The target is a MoaD/ThiS family protein from Eubacteriales, or possibly one domain of it. Its site combines a largely hydrophobic patch of beta strands, the neighboring loops and the C-terminal tail.

Target sequence: MITVKYIGLYSDLAGITEEKLEIPAEGTTARQLAIELCERFGPEFEHVVFESNRSGWSCAMFINGRAASMKSPIQDGNVITITYQLEGGD

Starting minibinder, 93 residues: MSEKRREKVKALGKRVGDEELVSALDRLVDALENNASFEEMKKLSSEAADLAFKYEEGGEEMKEYLEKALKSKEGAYRVANLIIDFAEVLKPR

The predicted pose of the binder on its target:
């Protein structure tokens, strides 16, 4: 199982702050996990997770505290945090 | 909004019993309410991040991510809100 934490507006849209999920024994990817979450929570959640056509992140996803790319592997026991992006400088 | 933020901080204090962290988060909430300057918000957010993310696995990497945002007033405010929102998921020592 993995743990998924939803920060701020993500918890509001998901209706929970934290959950545990089963993943395939071979693992999954950050992108695949995000797709499955968006399918469950709906288009408002997807709008803040992905850019148009799922071309990039609109959120920040962390795997065990490390920022994830869409190809980042997710394995059993990982802790996933989904939060909003922060911009450095203007 | 501040009522919800103060409730998160109070719940965290009961959960982890870290008075220094709770005090730092209360100062962040006060700063948000009082439209604090960039420099004040940056200082308070940095202090709160140091205290909060020692409870989180990978906290040093998270702090590095947050520090990139502390270069503008908008970024410092977003960091402050993020740290307060994180209070709901921080674990006891």
């Amino acid at each position: 199982m993995i743990t998924v934490k939803y920060i701020g507006l993500y918890s509001d849209l998901a209706g929970i702050t934290e959950e545990k999920l089963e993943i395939p024994a071979e693992g999954t990817t950050a992108r695949q996990l995000a797709i499955e979450l968006c399918e469950r929570f709906g288009p408002e959640f997807e709008h803040v997770v992905f850019e148009s056509n799922r071309s990039g992140w609109s959120c920040a996803m962390f795997i065990n505290g490390r920022a994830a790319s869409m190809k980042s592997p997710i394995q059993d026991g990982n802790v996933i945090t989904i939060t909003y992006q922060l911009e450095g400088g203007d | 909004m501040s009522e919800k933020r103060r409730e998160k901080v109070k719940a965290l204090g009961k959960r982890v019993g870290d008075e220094e962290l709770v005090s730092a988060l209360d100062r962040l909430v006060d700063a948000l309410e009082n439209n604090a300057s960039f420099e004040e918000m940056k200082k308070l957010s940095s202090e709160a991040a140091d205290l909060a993310f020692k409870y989180e696995e990978g906290g040093e990497e998270m702090k590095e991510y947050l520090e990139k945002a502390l270069k503008s007033k908008e970024g410092a405010y977003r960091v402050a809100n993020l740290i307060i929102d994180f209070a709901e998921v921080l674990k006891p020592r």

All structures and binding effects here are computed rather than measured, so they may be mistaken.

The binder engages mainly through two helices. Helix 4 lies against target Phe62, Arg66 and the tail's Leu86, while helix 5 reaches from target Leu86 and Tyr84 across to Ile7 and Lys5. Each mutant carries edits to the parent, meaning the best binder so far.

What happens with Glu57→Thr, Glu61→Asp, Val79→Ile and Asp85→Met? The mutant is predicted to bind much more weakly, and no reliable bound arrangement emerges. In the parent, Asp85 on helix 5 rests against target Gly8 and hydrogen-bonds to target Tyr84, while Glu61 on helix 4 meets target Arg66. Methionine is a poor substitute for a polar partner, and aspartate shortens the reach to the arginine, so either could contribute.

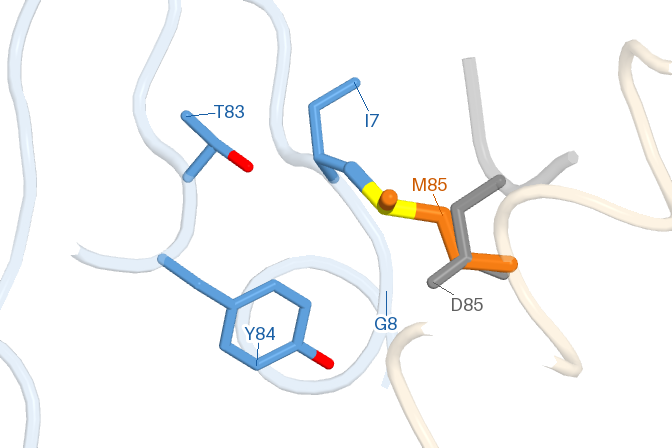
Asp85→Met near target Ile7, Gly8 and Tyr84, with the old side chain gray, the new one orange and target residues blue. Only one of the repeated predictions is pictured each time, with dashes for its possible hydrogen bonds; some don't hold up in repeat predictions, and the text doesn't count them.

How about Glu57→Asp, Lys68→Glu and Lys71→Arg? Predicted binding is about the same, and the parent stays. Loop position 57 grazes target Asn64 and Gly65 with either acid. On helix 4, position 68 gives up only a faint contact with target Glu87, and position 71 has no lasting partner, which probably explains the tolerance.

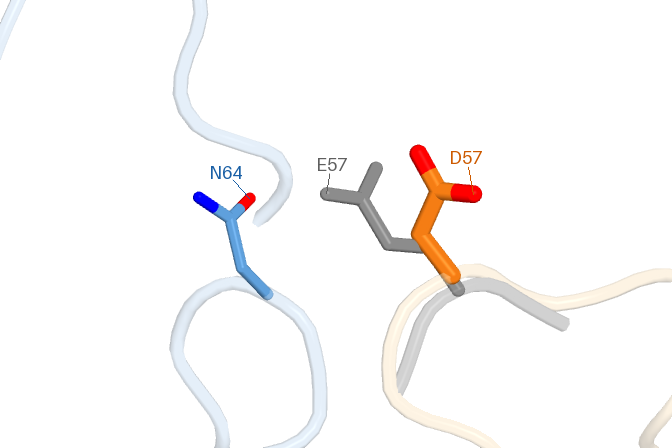
Glu57→Asp beside target Asn64.

What do Glu57→Arg, Tyr65→Phe, Lys68→Arg and Leu82→Ala do together? They give a binder predicted to bind far more weakly, with its placement uncertain. The parent's Tyr65 on helix 4 touches target Phe62 and Leu86 and hydrogen-bonds to the latter's backbone, while Leu82 on helix 5 covers target Thr83, Tyr84 and Leu86. Removing the hydroxyl and most of the leucine side chain plausibly loosens the hold on the tail.

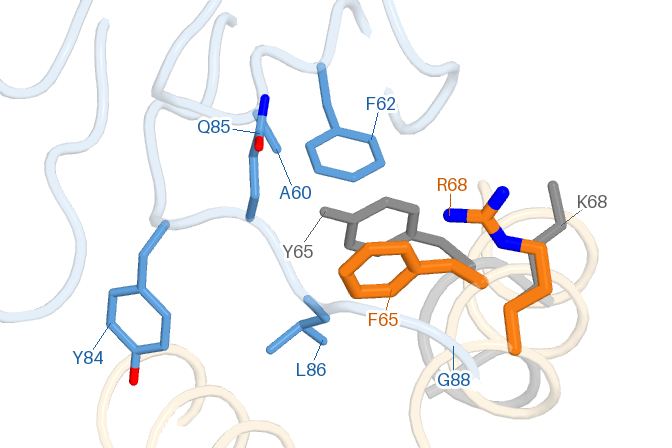
Tyr65→Phe and Lys68→Arg, laid onto the parent's pose, with target Phe62, Tyr84 and Leu86.

Suppose helix 5 receives Arg78→Gly, Leu82→Ile and Asp85→Ser: what follows? Much weaker binding is predicted, without a dependable complex to inspect. In the parent, Arg78 and Leu82 both lie against target Leu86, and Asp85 bonds to target Tyr84. Glycine removes a side chain and tends to destabilize helices, isoleucine branches differently and serine has less reach, so all three are suspects.

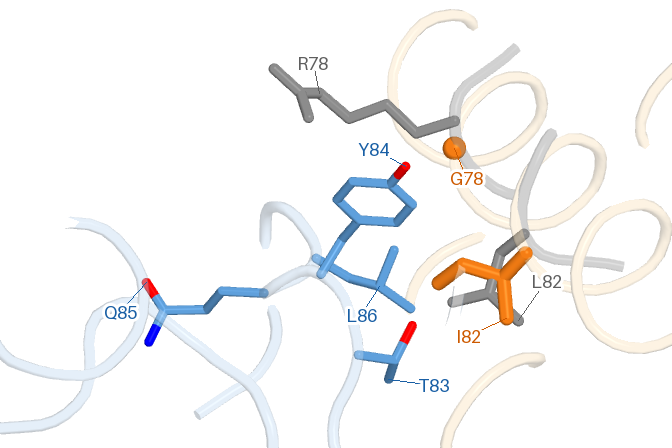
Leu82→Ile and Arg78→Gly with target Thr83, Tyr84, Gln85 and Leu86.

Where do Gly58→Ser, Tyr65→Phe and Ser72→Trp lead? This mutant is expected to bind much more weakly and cannot be placed with confidence. In the parent's loops, Gly58 only brushes target Asn64 and Gly65, and Ser72 makes no stable contact. Phenylalanine again lacks the hydroxyl that could bond to the backbone of target Leu86, though the loop edits may also disturb the binder's shape.

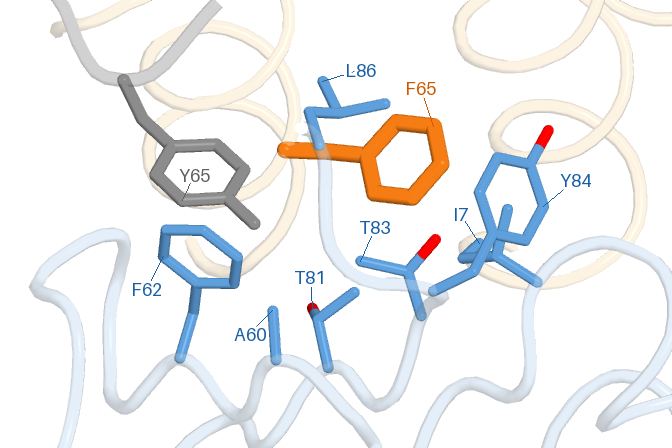
Tyr65→Phe, superimposed on the parent's pose, among target Ala60, Phe62, Thr83 and Leu86.

What is the effect of Tyr65→Thr, Leu66→Phe and Glu88→Arg? The design is predicted to bind more weakly. On helix 5, Arg88 turns a marginal contact into a hydrogen bond with target Ser11 and a salt bridge with target Asp12. Position 66 still meets target Leu86, but the small Thr65 loses that residue and keeps only target Phe62. The new polar contacts apparently cannot make up for losses elsewhere.

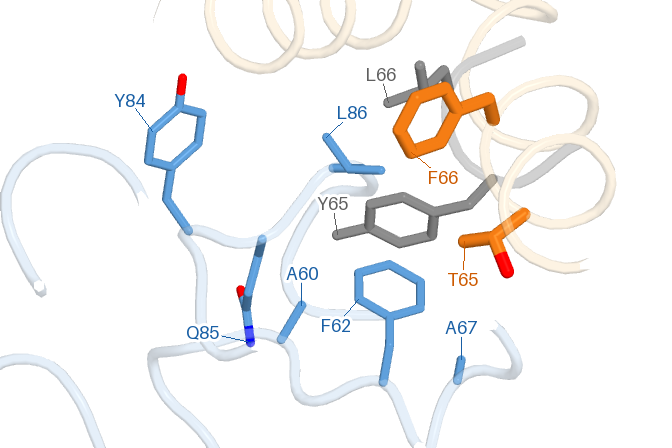
Tyr65→Thr and Leu66→Phe near target Phe62 and Leu86.

And Glu3→Arg, Tyr65→Trp, Glu74→Arg and Gly75→Met? This mutant is predicted to bind more tightly, and all four edits pass into the new parent. Trp65 gives up tyrosine's hydrogen bond, but its broader ring reaches target Ala60 and Thr83 as well as Phe62 and Leu86. On helix 5, Met75 meets target Leu86 where glycine merely skimmed target Glu87, and binder Val79 joins in, although Leu82 slips off target Thr83. Neither arginine has a steady partner, so better hydrophobic coverage is the likely reason, with no single edit isolated.

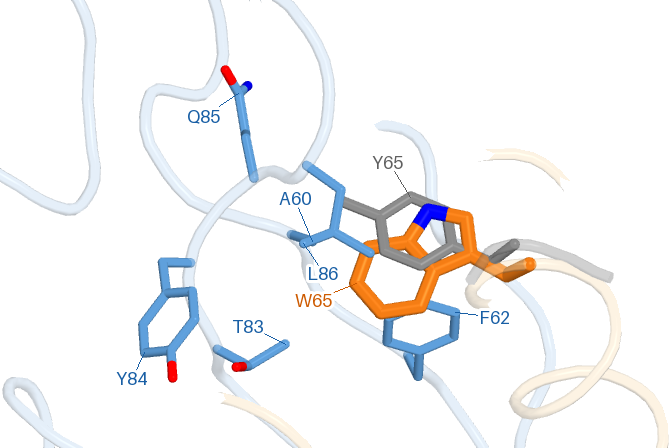
Tyr65→Trp with target Ala60, Phe62, Thr83 and Leu86.

How does this parent respond to Glu61→Asp, Leu82→Phe and Phe86→Leu? Predicted binding becomes much weaker. Asp61 preserves the parent's salt bridge to target Arg66. Phe82 reaches target Ile7 and Thr83 but leaves target Leu86, as does binder Val79, and Trp65 loses target Thr83. Further along helix 5, the binder's Phe86 covered target Ile7 and Thr81, whereas leucine hardly reaches the former. These neighboring hydrophobic side chains do not appear interchangeable.

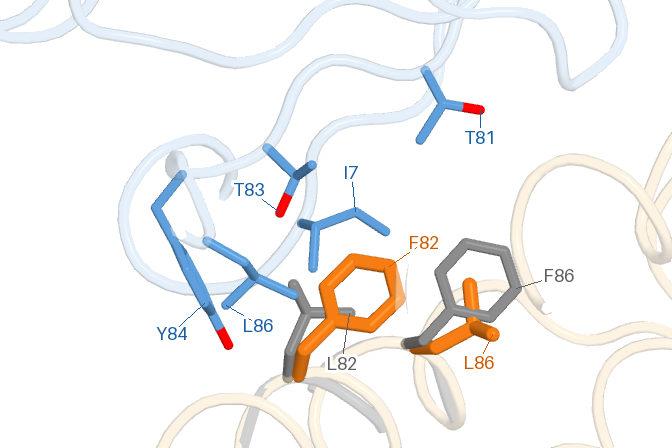
Leu82→Phe and Phe86→Leu with target Ile7, Thr81, Tyr84 and Leu86.

What comes of Gly58→Asn, Glu61→Tyr and Asp85→Thr? The result is predicted to bind far more weakly. Asn58 settles against target Asn64, and Tyr61 trades the salt bridge with target Arg66 for a hydrogen bond. Thr85 touches target Ile7 instead of Gly8 and Tyr84, while binder Val89 moves from target Lys5 and Ile7 to Thr17. Losing both acids' polar interactions probably outweighs the added contacts.

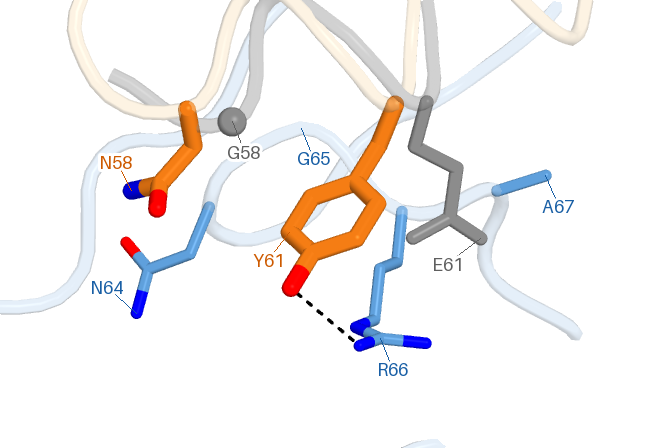
Glu61→Tyr and Gly58→Asn beside target Asn64, Gly65 and Arg66.

What would you expect from Glu56→Asp, Glu61→Asp, Leu82→Phe and Lys91→Glu? The prediction is much weaker binding. Asp56 and Asp61 keep their salt bridges to target Lys5 and Arg66, but Phe82 again shifts from target Leu86 toward Ile7, and Val79 also loses that leucine. In the binder's last loop, a salt bridge from Lys91 to target Glu18 becomes a meeting of negative charges. Repulsion and a less covered tail are both plausible costs.

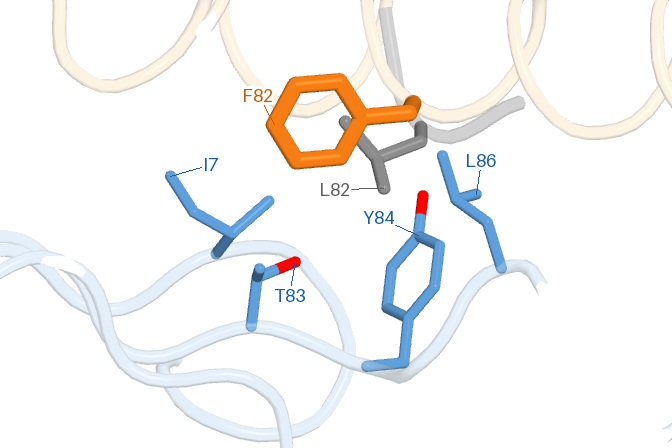
Leu82→Phe among target Ile7, Thr83, Tyr84 and Leu86.

How do Glu61→Ser, Trp65→Met, Arg78→Val and Asp85→Asn fare? Together they yield a mutant predicted to bind much more weakly. Ser61 loses the salt bridge to target Arg66, and Met65 no longer reaches target Ala60 or Thr83. Val78 scarcely meets target Leu86 and drops arginine's hydrogen bond to the backbone of target Gln85. Asn85 stays by target Gly8 but loses the bond to target Tyr84, hinting that aspartate's chemistry matters beyond its size.

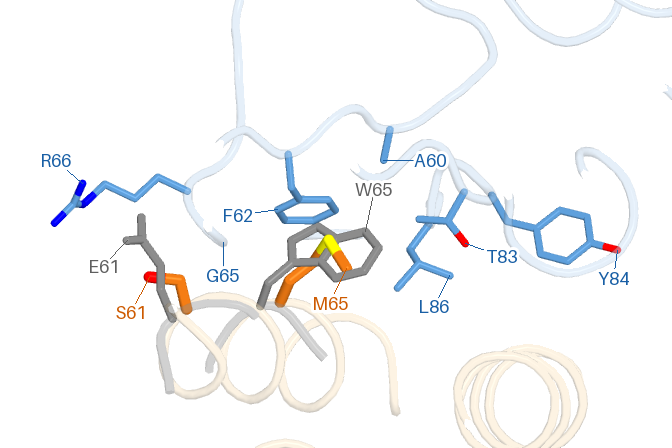
Trp65→Met and Glu61→Ser with target Ala60, Phe62, Arg66 and Leu86.

What about Gly58→Glu, Ser72→His and Val79→Ile? Modelled binding is far weaker, and no trustworthy pose is found to explain it. In the parent, Gly58 skims target Asn64 and Gly65, Ser72 skims target Asp90, and Val79 sits against target Leu86. Larger side chains might crowd these places, or the loop might need glycine's flexibility.

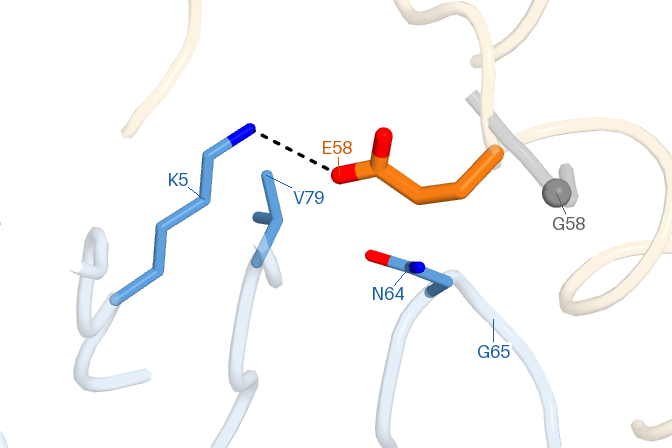
Gly58→Glu near target Lys5, Asn64 and Gly65.

Which way do Gly58→Asn, Glu61→Asp, Met75→Gly and Val89→Thr move the design? It is predicted to bind more weakly. Asn58 adds hydrogen bonds to target Asn64 and Arg66, Thr89 adds one to target Lys5, and Asp61 retains its salt bridge. However, glycine leaves position 75 without a partner, and binder Arg78 and Val79 also come away from target Leu86. Burying that leucine seems worth more than extra hydrogen bonds at the edge, where water competes.

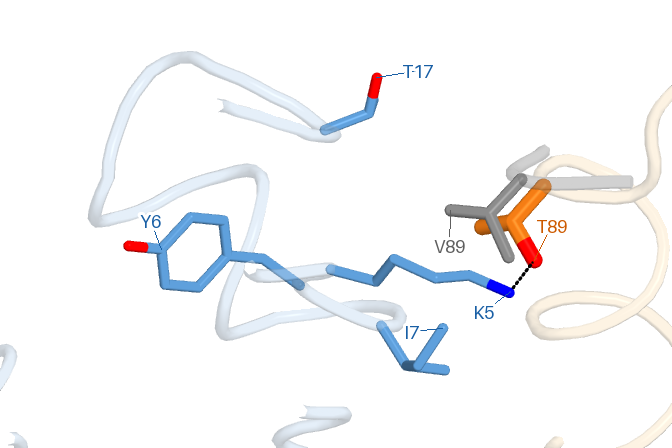
Val89→Thr with target Lys5, Ile7 and Thr17.

What if the edits are Trp65→Tyr, Arg74→Glu and Met75→Gly? Restoring these starting residues gives weaker predicted binding. Tyr65 keeps target Phe62 and Leu86 but misses Ala60 and Thr83, Gly75 loses target Leu86, and Glu74 puts a negative charge near target Glu87. Arg3 remains on helix 1, suggesting that the earlier gain owed more to these three positions as a group.

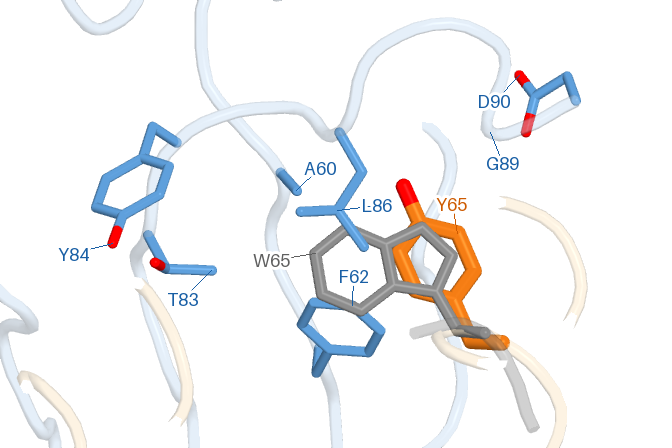
Trp65→Tyr with target Ala60, Phe62, Thr83 and Leu86.

How does the combination Met62→Trp, Trp65→Ile and Asp85→Phe turn out? The mutant is predicted to bind much more weakly, and its position on the target is unresolved. The parent's Met62 on helix 4 fits against target Phe62 and Gly65, where a rigid tryptophan may be too bulky. Isoleucine lacks the broad face of Trp65, and phenylalanine cannot reproduce the side-chain hydrogen bond from Asp85 to target Tyr84.

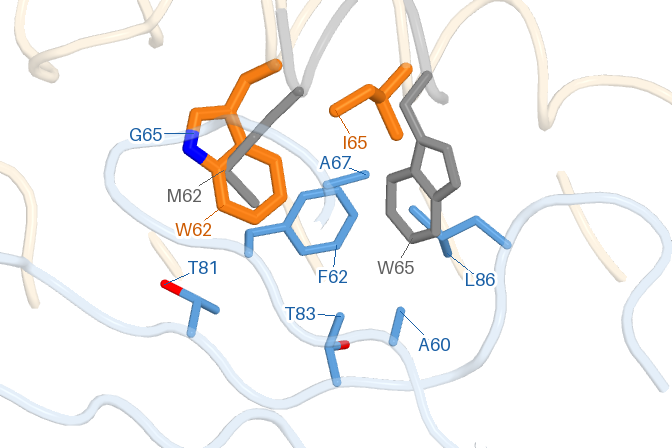
Trp65→Ile and Met62→Trp near target Phe62, Gly65, Thr81 and Leu86.

What follows from Glu20→Arg, Met75→Tyr and Tyr77→Arg? The mutant is predicted to bind more tightly and becomes the parent, with all three edits. Tyr75 keeps methionine's contact with target Leu86, extends to target Glu87 and hydrogen-bonds to the backbone of target Gly88. Binder Ala69 gains target Glu87 and Leu82 regains target Thr83, while Leu66 leaves target Leu86. Arg20 on helix 2 and Arg77 on helix 5 make no lasting contact, so tyrosine's ring and hydroxyl offer the most visible explanation, though the added charge could matter.

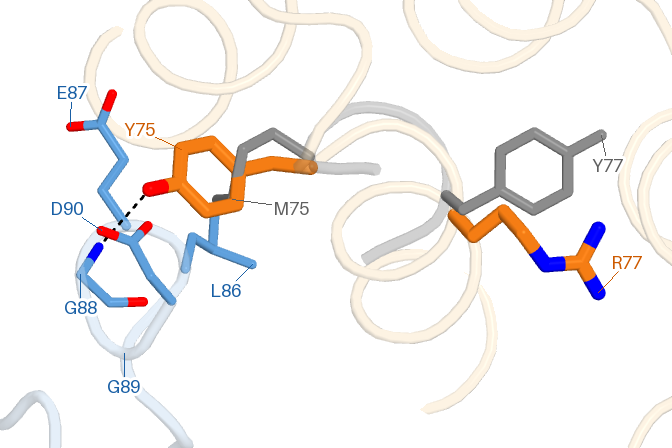
Met75→Tyr and Tyr77→Arg with target Leu86, Glu87 and Gly88.

Where do Gly58→Asp, Gly59→Ala and Tyr75→Met leave things? Binding is predicted to be weaker. Asp58 only brushes target Asn64 and Gly65, as glycine did, and position 59 on helix 4 stays out of contact. Met75 holds target Leu86 but loses Glu87 and Gly88, and the contacts just gained by Ala69 and Leu82 disappear. This supports a role for the tyrosine, although replacing the glycines may carry its own cost.

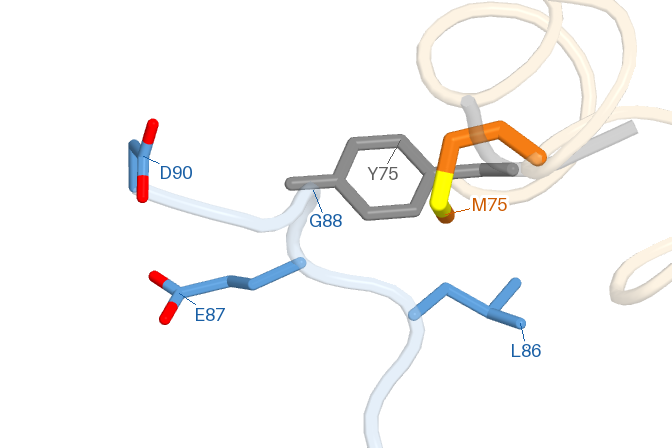
Tyr75→Met beside target Leu86, Glu87 and Gly88.

What results from Trp65→Ile, Tyr75→Asn, Arg78→Tyr and Phe86→Leu? This design is expected to bind far more weakly, with no convincing bound structure. In the parent, Trp65, Tyr75 and Arg78 surround target Leu86, the latter two also bonding to the tail's backbone, and Phe86 covers target Ile7 and Thr81. Shrinking three aromatics while replacing the arginine probably undermines both the tail and strand contacts.

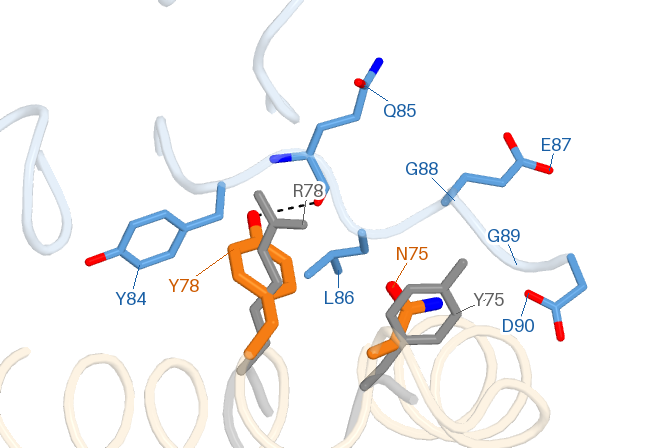
Arg78→Tyr and Tyr75→Asn along target Tyr84 through Asp90.

The best design overall carries Glu3→Arg, Glu20→Arg, Tyr65→Trp, Glu74→Arg, Gly75→Tyr and Tyr77→Arg. It is predicted to bind much more tightly than the start, with a confidently modelled interface.

Final sequence: MSRKRREKVKALGKRVGDERLVSALDRLVDALENNASFEEMKKLSSEAADLAFKYEEGGEEMKEWLEKALKSKRYARRVANLIIDFAEVLKPR

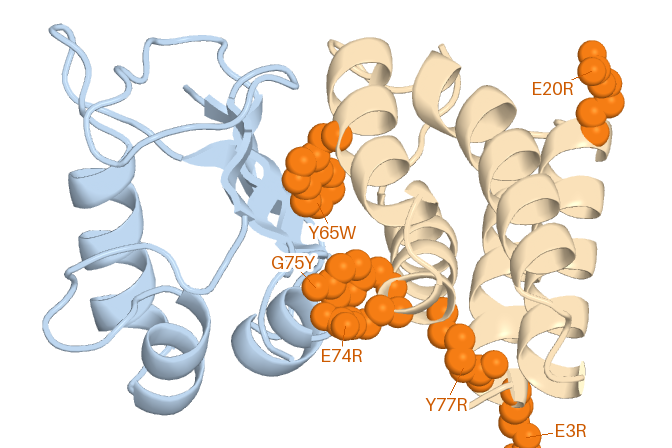
The whole final complex, with the target pale blue, the binder pale orange and side chains that differ from the start as orange spheres.

The predictions favor a binder that encloses target Leu86 while covering the adjacent strands. That means a broad aromatic, tryptophan, at binder position 65, tyrosine at 75 and arginine at 78 to lie along the tail and bond to its backbone, and valine at 79 and leucine at 82 to complete the enclosure. Binder Met62, Phe86 and Val89 supply hydrophobic cover for the strands, while Asp85 and the backbone at 81 and 82 hydrogen-bond to target Tyr84. Around the rim, the favored design matches charges: binder Lys4, Glu56, Glu61, Arg74 and Lys91 pair with target Asp12, Lys5, Arg66, Asp90 and Glu18, respectively.

Because the edits came in groups, each individual preference is an inference. With that caution, the predictions argue against smaller side chains at binder positions 65, 75 and 86, reshaping Leu82, replacing Gly58, Arg78 or Asp85, and placing acids near target Glu18 or Glu87. They also disfavor gaining polar contacts at the rim at the expense of cover over target Leu86.